# Designing a minibinder against a Legionella chloroperoxidase

How does a small helical protein grip a surface where greasy and polar groups lie side by side? This site on a chloroperoxidase from Legionella mixes leucine, phenylalanine, valine and proline with hydroxyl groups, amides and lysines, spread over helices and loops. Covering the nonpolar groups is generally favorable, but any polar group that loses its water needs a new partner.

Target sequence: MRTISSHETSLLTTSFGNVSLSQANVASPITLLFLHGHCTNKTFFHKQMDAPIFTAYRRIALDLPGYGESPPPFNSQHSYNFPGFAEIVAEVVEQLSINQLIIVGWSLGGHVALELIPRLEQLLGLIITGTPPIEVSSLGLTEGFKVLAPEILQCFGKKDLTLKEAQLLAQVSGYDYSQEKQFLVDAILHTDNDVRLIYPQSITEKIGLNQKKIVATWEKPIAVIAGGQDIAINYHYVKGLEFRNLWQQKIHFIANAGHAVILEQPDAFNDLVSQFIADLDIFNN

Starting binder sequence: MITKEELLDRLVKYVKEKYDYDNASQKILMYFYISEKLDEYNEDYGTDLDKEEVFDYVVSKIK

Predicted structure:
């Protein structure tokens, strides 16, 4: 083996399930926590975890229960929803003694991050990408998300996926698969079958906080970074939302990127994240 | 020219035949379909019919 990662991977026990996480630079007082999207996992943040621009920070990427290397939670019906994921992540944050936290949430991970806002006093700022803040409901889905091709949308909420269906679902990310297309398809197929059923159902059952209200009232900064070619998110809707503290009072669009900005244009994304952290002015106070 | 009542009757008929309301993914599809048709109607006729009211009406007719 010629090269090894500087990250350490471990399995952390919580009250509701076990969580696999990778971290680096544990001694840093400032933590960047990366939360992945549906049917993906922590390795999708490798362009952030390994980025030289972030080496000064404690960096954590975790697998939500039922994704990647994290086993299903102890009670899937309890945990496979935004509050359920959030309570597990909050317990991880407390167990790791994190006192100054910035979350980067991608898609599902952004919704979980919004749920974390009332749970974590340590949270200094939030970056969301591929995440429309919604009132959690079927109506909220129609407001925050674009109309996808019916054959793709039918895979959302389907418990058992064929290979072909996983390939259709992978198109939502917008990630260029010319060299790594099996990577995303494999992640979809490794996702717990029950989360694909229970998590979408939880949205139709209105299980979760009103994220529109959260972003309208939370005083700390939220950055919205978006792929200019994202086929899944209705950014016209997001532009219409009231934010108490939207970073630089705009959505930062990255051209030539779709839903998976973190992989498609990692340098541009990382530069914006670095600028966001600098604007928090943590070191001068 | 299609009235609001005619639109609602067409929506109820279509979604009742097309979608299984007890299936999460088809329920989501149903809401996206209704939302799209309502947007088209509002644009075509210069109206502002409310999505939540239309969703509630259609659901009341298919249960």
């Amino acid at each position: 083996m010629r090269t090894i990662s500087s990250h350490e991977t471990s399995l952390l026990t919580t009250s509701f399930g076990n969580v696999s996480l990778s971290q680096a630079n544990v001694a840093s007082p400032i933590t960047l926590l990366f939360l992945h999207g549906h049917c993906t996992n922590k390795t999708f943040f490798h362009k952030q975890m390994d980025a030289p621009i972030f080496t000064a920070y404690r960096r954590i990427a975790l697998d939500l229960p039922g994704y990647g290397e994290s086993p299903p939670p102890f009670n899937s019906q309890h945990s496979y929803n935004f509050p359920g994921f959030a309570e597990i992540v909050a317990e991880v944050v407390e167990q790791l003694s994190i006192n100054q936290l910035i979350i980067v949430g991608w898609s599902l991970g952004g919704h979980v991050a919004l749920e974390l806002i009332p749970r974590l006093e340590q949270l200094l700022g939030l970056i969301i990408t591929g995440t429309p803040p919604i009132e959690v409901s079927s109506l909220g889905l129609t407001e925050g998300f674009k109309v996808l091709a019916p054959e793709i949308l039918q895979c959302f909420g389907k418990k058992d996926l064929t290979l072909k269906e996983a390939q259709l679902l992978a198109q939502v990310s917008g990630y260029d698969y010319s060299q790594e297309k099996q990577f995303l398809v494999d992640a979809i197929l490794h996702t717990d079958n029950d989360v694909r059923l229970i998590y979408p159902q939880s949205i139709t059952e209105k299980i979760g906080l009103n994220q529109k209200k959260i972003v309208a009232t939370w005083e700390k900064p939220i950055a919205v970074i978006a792929g200019g070619q994202d086929i899944a998110i209705n950014y016209h809707y997001v532009k219409g939302l009231e934010f108490r503290n939207l970073w630089q009072q705009k959505i930062h669009f990255i051209a030539n990127a779709g839903h998976a900005v973190i992989l498609e244009q990692p340098d541009a994304f990382n530069d914006l994240v670095s600028q966001f952290i600098a604007d928090l002015d943590i070191f001068n106070n | 020219m299609i009235t609001k009542e005619e639109l609602l009757d067409r929506l109820v008929k279509y979604v009742k035949e097309k979608y299984d309301y007890d299936n999460a993914s088809q329920k989501i599809l149903m809401y996206f379909y209704i939302s799209e048709k309502l947007d088209e109607y509002n644009e075509d006729y210069g109206t502002d019919l409310d999505k939540e009211e239309v969703f509630d009406y259609v659901v009341s007719k298919i249960k």

All the structures and binding effects described here are computed by a predictive model, and none is measured in a laboratory. Each candidate is made from the best design so far, called the parent, and is compared with it.

1. K27V changes Lys27, a residue in the binder's second helix that rests against target Thr204. Predicted binding is essentially unchanged. Valine also reaches Thr204, while binder Phe32 loses its contact with target Leu141. The length and charge of lysine seem dispensable here, but the starting design remains the parent.

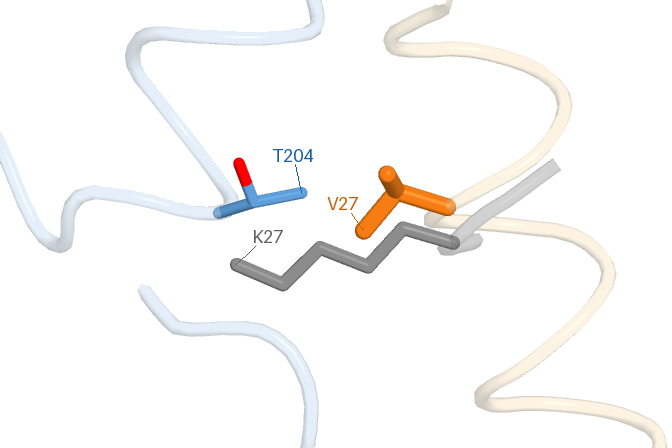
K27V beside target Thr204, with the old side chain in gray, the new one in orange and target residues in blue. Dashes in these pictures mark polar contacts in a single prediction; only those that persist from model to model count as bonds in the text.

2. K27R replaces the same lysine, next to target Thr204, with another positive residue. The candidate comes out level in the prediction. Arginine lies against Thr204, hydrogen-bonds to it and forms a salt bridge with target Glu205. Such polar interactions may only repay the cost of displacing water, and Lys27 stays.

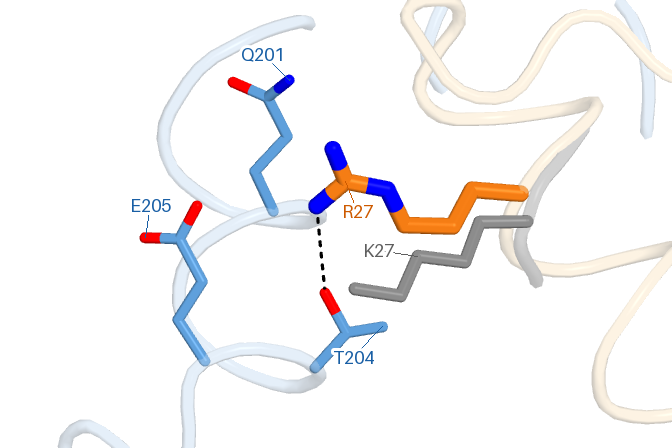
K27R with target Gln201, Thr204 and Glu205.

3. L29Q puts an amide in place of binder Leu29, which projects from helix 2 onto target Pro150, Leu153 and Gln154. This mutation is expected to enhance affinity. Glutamine keeps the contacts with Leu153 and Gln154 and gives up Pro150, while binder Ser25 gains a hydrogen bond to the backbone of target Phe156. The benefit may come from how this end of the helix settles, rather than from the amide itself. The candidate becomes the parent.

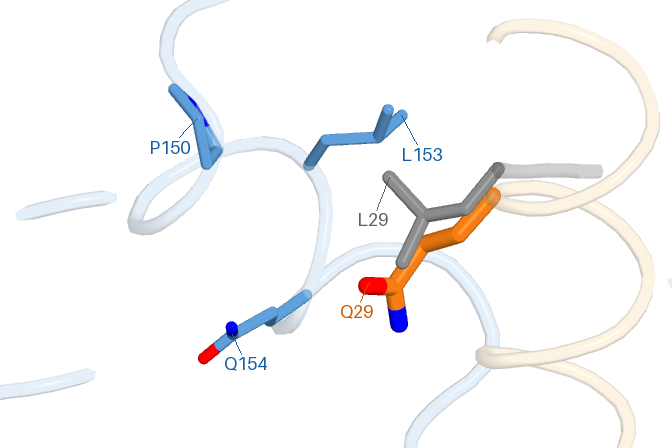
L29Q with target Pro150, Leu153 and Gln154.

4. F32E substitutes glutamate for Phe32 in binder helix 2, whose ring sits among target Leu141, Thr142, Val147 and Leu153. The candidate is expected to be a far weaker binder. It cannot be placed reliably on the target, so there are no new contacts to read. A likely cause is the loss of the ring, compounded by the cost of bringing a charge into mostly nonpolar surroundings.

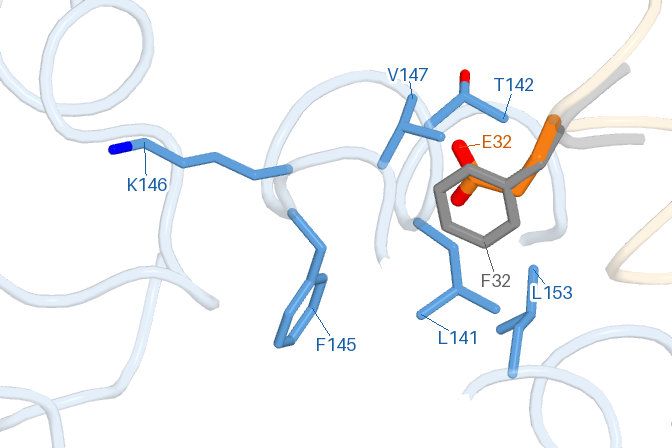
F32E with target residues including Leu141, Thr142, Val147 and Leu153.

5. F32W enlarges the aromatic group that meets target Leu141, Thr142, Val147 and Leu153. In the prediction, it comes out far behind the parent. Tryptophan keeps Leu141, Thr142 and Leu153 but loses Val147. Being aromatic is apparently not enough, and the bulkier indole probably fits this space poorly.

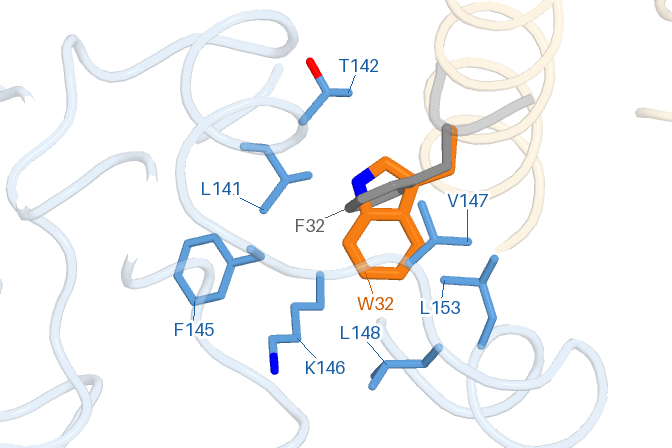
F32W amid target Leu141, Thr142, Phe145, Val147, Leu153 and their neighbors.

6. I28F introduces a ring at Ile28 of binder helix 2, which contacts target Leu141, Phe156 and Thr204. No clear change in affinity is predicted. Phenylalanine preserves those contacts and extends to target Pro200. There seems to be room for a larger hydrophobic residue, although isoleucine may already supply the useful packing. The parent keeps Ile28.

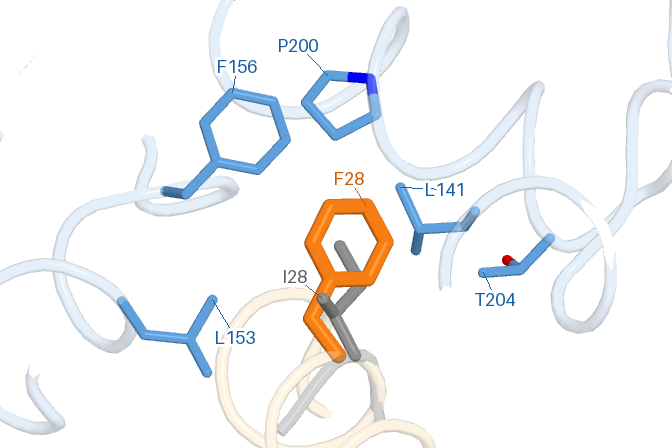
I28F with target Leu141, Leu153, Phe156, Pro200 and Thr204.

7. F32M exchanges the binder's ring against target Leu141, Thr142, Val147 and Leu153 for a flexible nonpolar chain. The mutation is predicted to diminish binding. Methionine holds on only to Thr142, which suggests that a slender chain cannot cover the hydrophobic surface spanned by a flat ring.

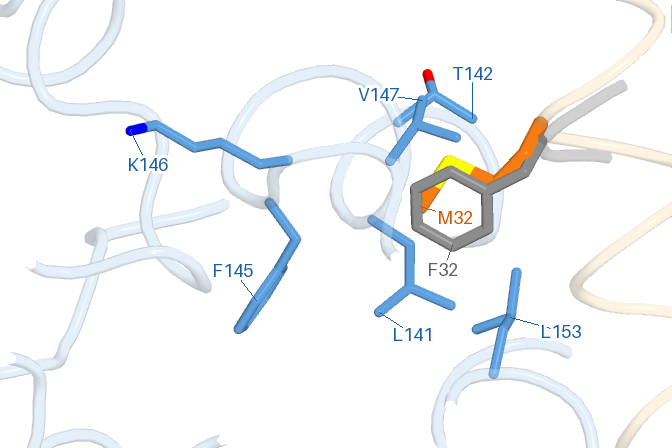
F32M shown against target residues including Leu141, Thr142, Val147 and Leu153.

8. F32D places a short acidic side chain where binder Phe32 meets target Leu141, Thr142, Val147 and Leu153. This is expected to reduce affinity sharply. As with glutamate, the model finds no dependable bound arrangement. Aspartate presumably leaves the space unfilled while offering a charge that is better off in water.

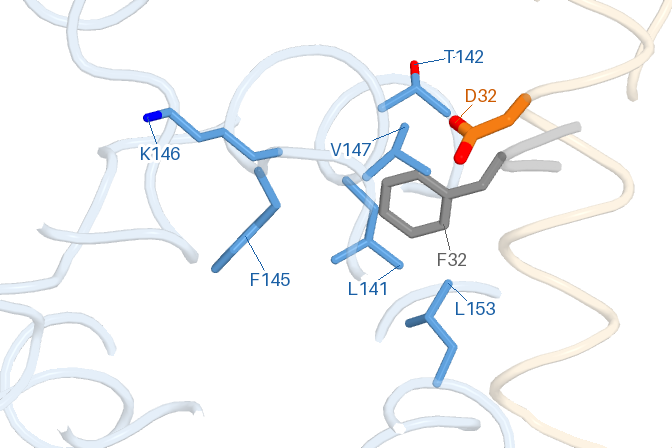
F32D and the surrounding target residues, among them Leu141, Thr142, Phe145 and Val147.

9. E36H alters Glu36, a turn farther along binder helix 2, which has no consistent contact with the target. The candidate comes out behind in the prediction and is set aside. Histidine makes no lasting contact either, so the contacts do not explain the loss.

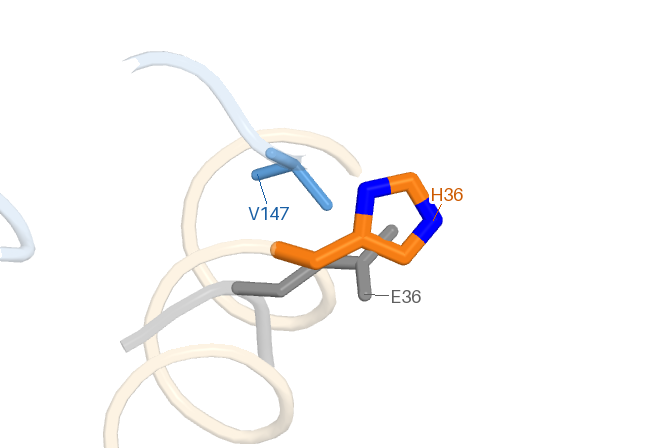
E36H with target Val147.

10. F32Y adds a hydroxyl to the binder ring that lies on target Leu141, Thr142, Val147 and Leu153. A weaker binder is expected. Tyrosine retains all of these neighbors. Elsewhere, binder Glu52 gains a salt bridge with target Lys206, and binder Ser25 touches target Gln154 but loses its hydrogen bond to the Phe156 backbone. The hydroxyl may be costly to bury, or it may nudge the helix out of place.

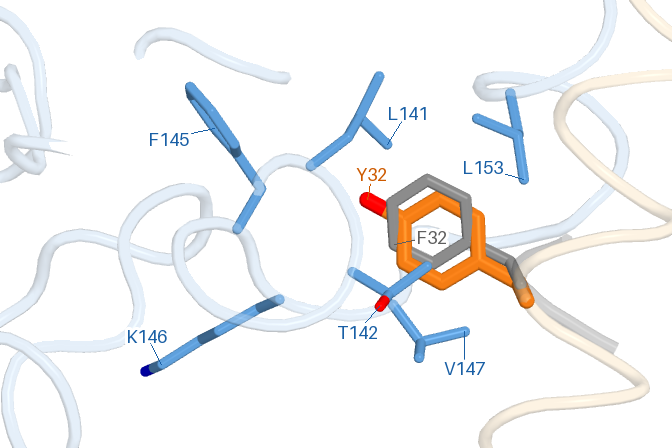
F32Y with nearby target residues, including Leu141, Thr142, Val147 and Leu153.

11. F32L offers a branched aliphatic side chain to target Leu141, Thr142, Val147 and Leu153, the partners of binder Phe32. It is predicted to diminish binding greatly, and no trustworthy placement of the binder emerges. Taken with the other replacements, this suggests that the position depends on the size and flat shape of a plain phenyl ring as well as its hydrophobicity. Phe32 stays in the parent.

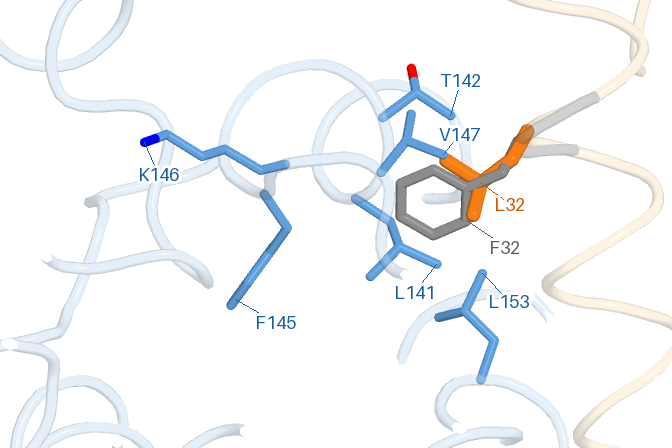
F32L in a view that includes target Leu141, Thr142, Val147 and Leu153.

12. S25G removes the side chain of Ser25 in binder helix 2. In the parent, this serine lies against target Gly157 and hydrogen-bonds to the backbone of Gln154 and Phe156. The mutation is predicted to boost binding. Glycine only grazes target Leu153, Phe156 and Gly157, but the contacts around it rearrange. Binder Ile28 trades target Phe156 for Leu153, and binder Gln29 trades target Gln154 for Pro150. Binder Tyr31 gains target Thr204, while binder Phe32 loses target Leu141. Removing the side chain plausibly lets the helix seat itself better, outweighing the lost hydrogen bonds. The parent is now S25G/L29Q.

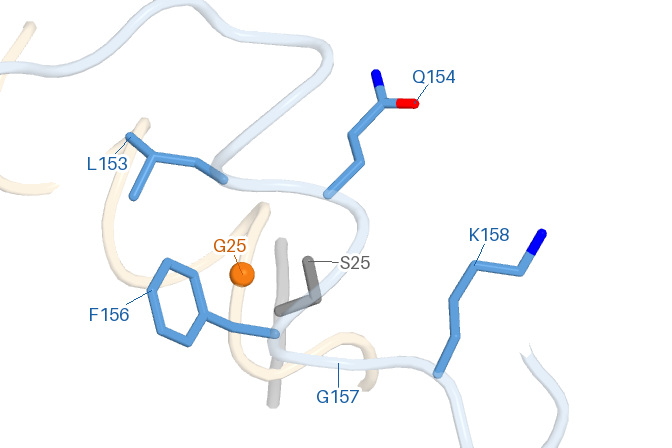
S25G with target Leu153, Gln154, Phe156, Gly157 and Lys158.

13. Q29V replaces binder Gln29, which now touches target Pro150 and Leu153 and hydrogen-bonds to the Pro150 backbone. Affinity is expected to stay about the same. Valine contacts Pro150, Leu153 and Gln154 without that bond. Target Leu153 also passes from binder Ile28 to binder Phe32, which loses target Lys146. In this parent, nonpolar packing seems able to stand in for the amide's interactions. Gln29 is retained.

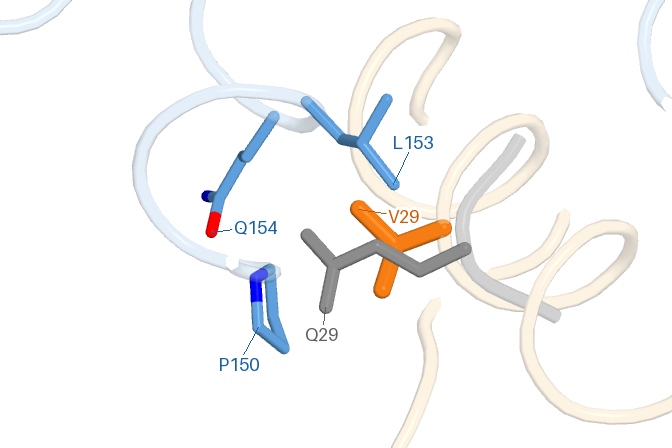
Q29V beside target Pro150, Leu153 and Gln154.

14. F55L shrinks Phe55 in the binder's third helix, where it covers target Ser138 and Leu139. The change is expected to reduce affinity. Leucine reaches only Leu139, and the parent's salt bridge between binder Glu52 and target Lys206 disappears. Binder Ile28 shifts from target Leu153 to Phe156, and binder Tyr31 from target Thr204 to Leu139. The larger ring may help to position both helices, and the parent keeps it.

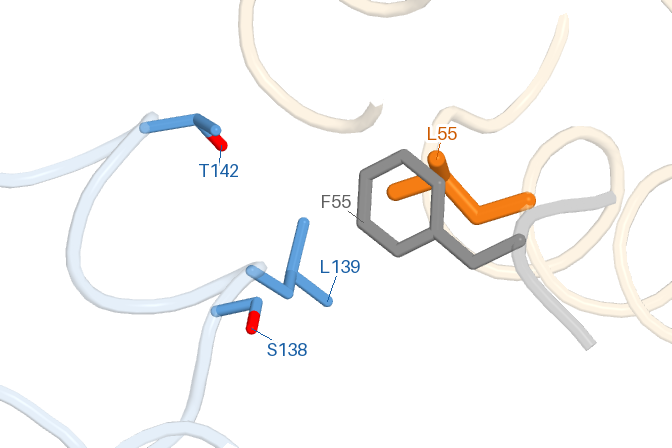
F55L with target Ser138, Leu139 and Thr142.

15. K51F puts an aromatic ring at Lys51 of binder helix 3, which leans on target Leu139. This candidate falls far behind in the prediction. Phenylalanine still touches Leu139, and binder Lys27 gains a hydrogen bond to target Thr204, so the contacts do not account for the drop. One possibility is that the position suits lysine's combination of a flexible hydrocarbon stem and a charged, hydrated tip. Lys51 stays.

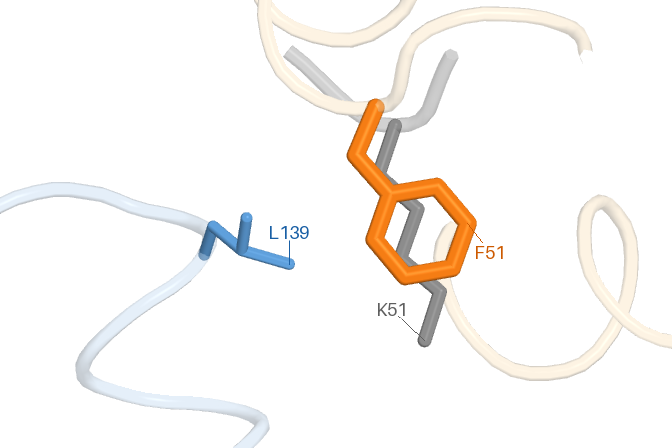
K51F next to target Leu139.

16. A24I enlarges Ala24 in binder helix 2, which only brushes target Gly157 and Pro200. The candidate is expected to be a stronger binder. Isoleucine rests against Gly157, Pro200 and Gln201, probably filling space that a methyl group leaves open. The mutation joins S25G/L29Q in the parent.

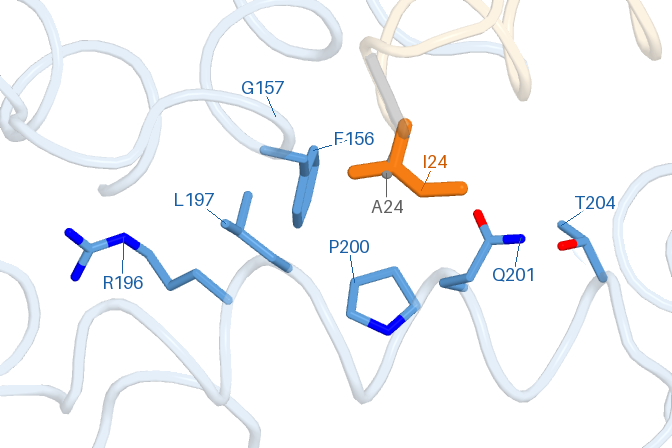
A24I with target residues including Gly157, Leu197, Pro200 and Gln201.

17. V59A trims Val59 in binder helix 3, a residue with no persistent target contact. The prediction puts it about even with the parent. Alanine likewise stays clear of the target, although binder Phe55 picks up target Thr142. The position probably lies too far from the interface for this trim to matter, and the mutation is not carried forward.

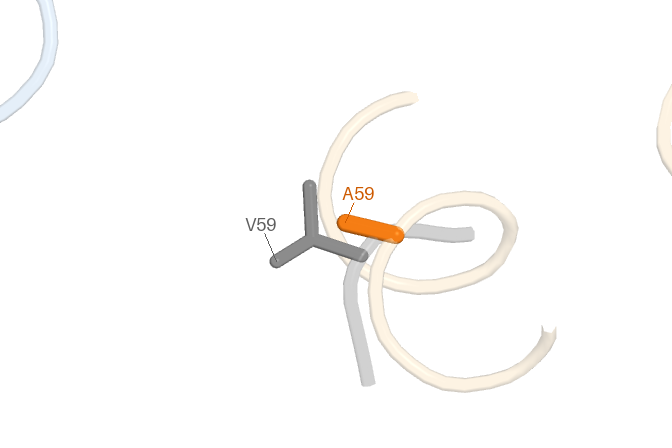
V59A, with no target residue near enough to be drawn.

The best design overall is candidate 16, which carries A24I/S25G/L29Q. It comes out far ahead of the starting design in the prediction, and its interface is modelled with confidence.

Final binder sequence: MITKEELLDRLVKYVKEKYDYDNIGQKIQMYFYISEKLDEYNEDYGTDLDKEEVFDYVVSKIK

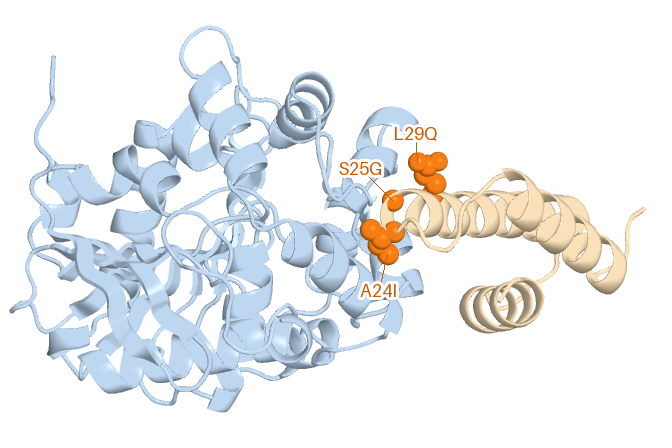
The final complex, with the target in pale blue, the binder in pale orange and the side chains that differ from the start as orange spheres.

Against this target, the predictions favor an interface built around binder Phe32 in helix 2, which in the final model meets target Thr142, Phe145, Lys146 and Val147. They prefer phenylalanine to every alternative tried there. Tyrosine and methionine are expected to weaken binding, and tryptophan, leucine and the acidic residues to weaken it greatly.

Earlier in that helix, the predictions favor a substantial nonpolar side chain at binder position 24, against target Gly157, Pro200 and Gln201, with glycine beside it at position 25. Binder position 28 accepts either isoleucine or phenylalanine against target Leu141. At binder position 29, facing target Pro150 and Leu153, glutamine is preferred to leucine alongside Ser25, and valine matches glutamine alongside Gly25. Binder position 27 tolerates lysine, arginine or valine. Binder Tyr31 and Ser35 contact target Ser138 and Thr142 respectively, but their preferences are untested.

On helix 3, the predictions favor keeping the binder's Lys51 and the ring of Phe55 around target Leu139, where the untested binder Glu52 also sits and pairs with target Lys206. They argue against phenylalanine at 51, leucine at 55 and, back on helix 2, histidine at 36. Across the site, the modelled interface appears to reward side chains that fit the available space more reliably than it rewards added hydrogen bonds, salt bridges or sheer hydrophobic bulk.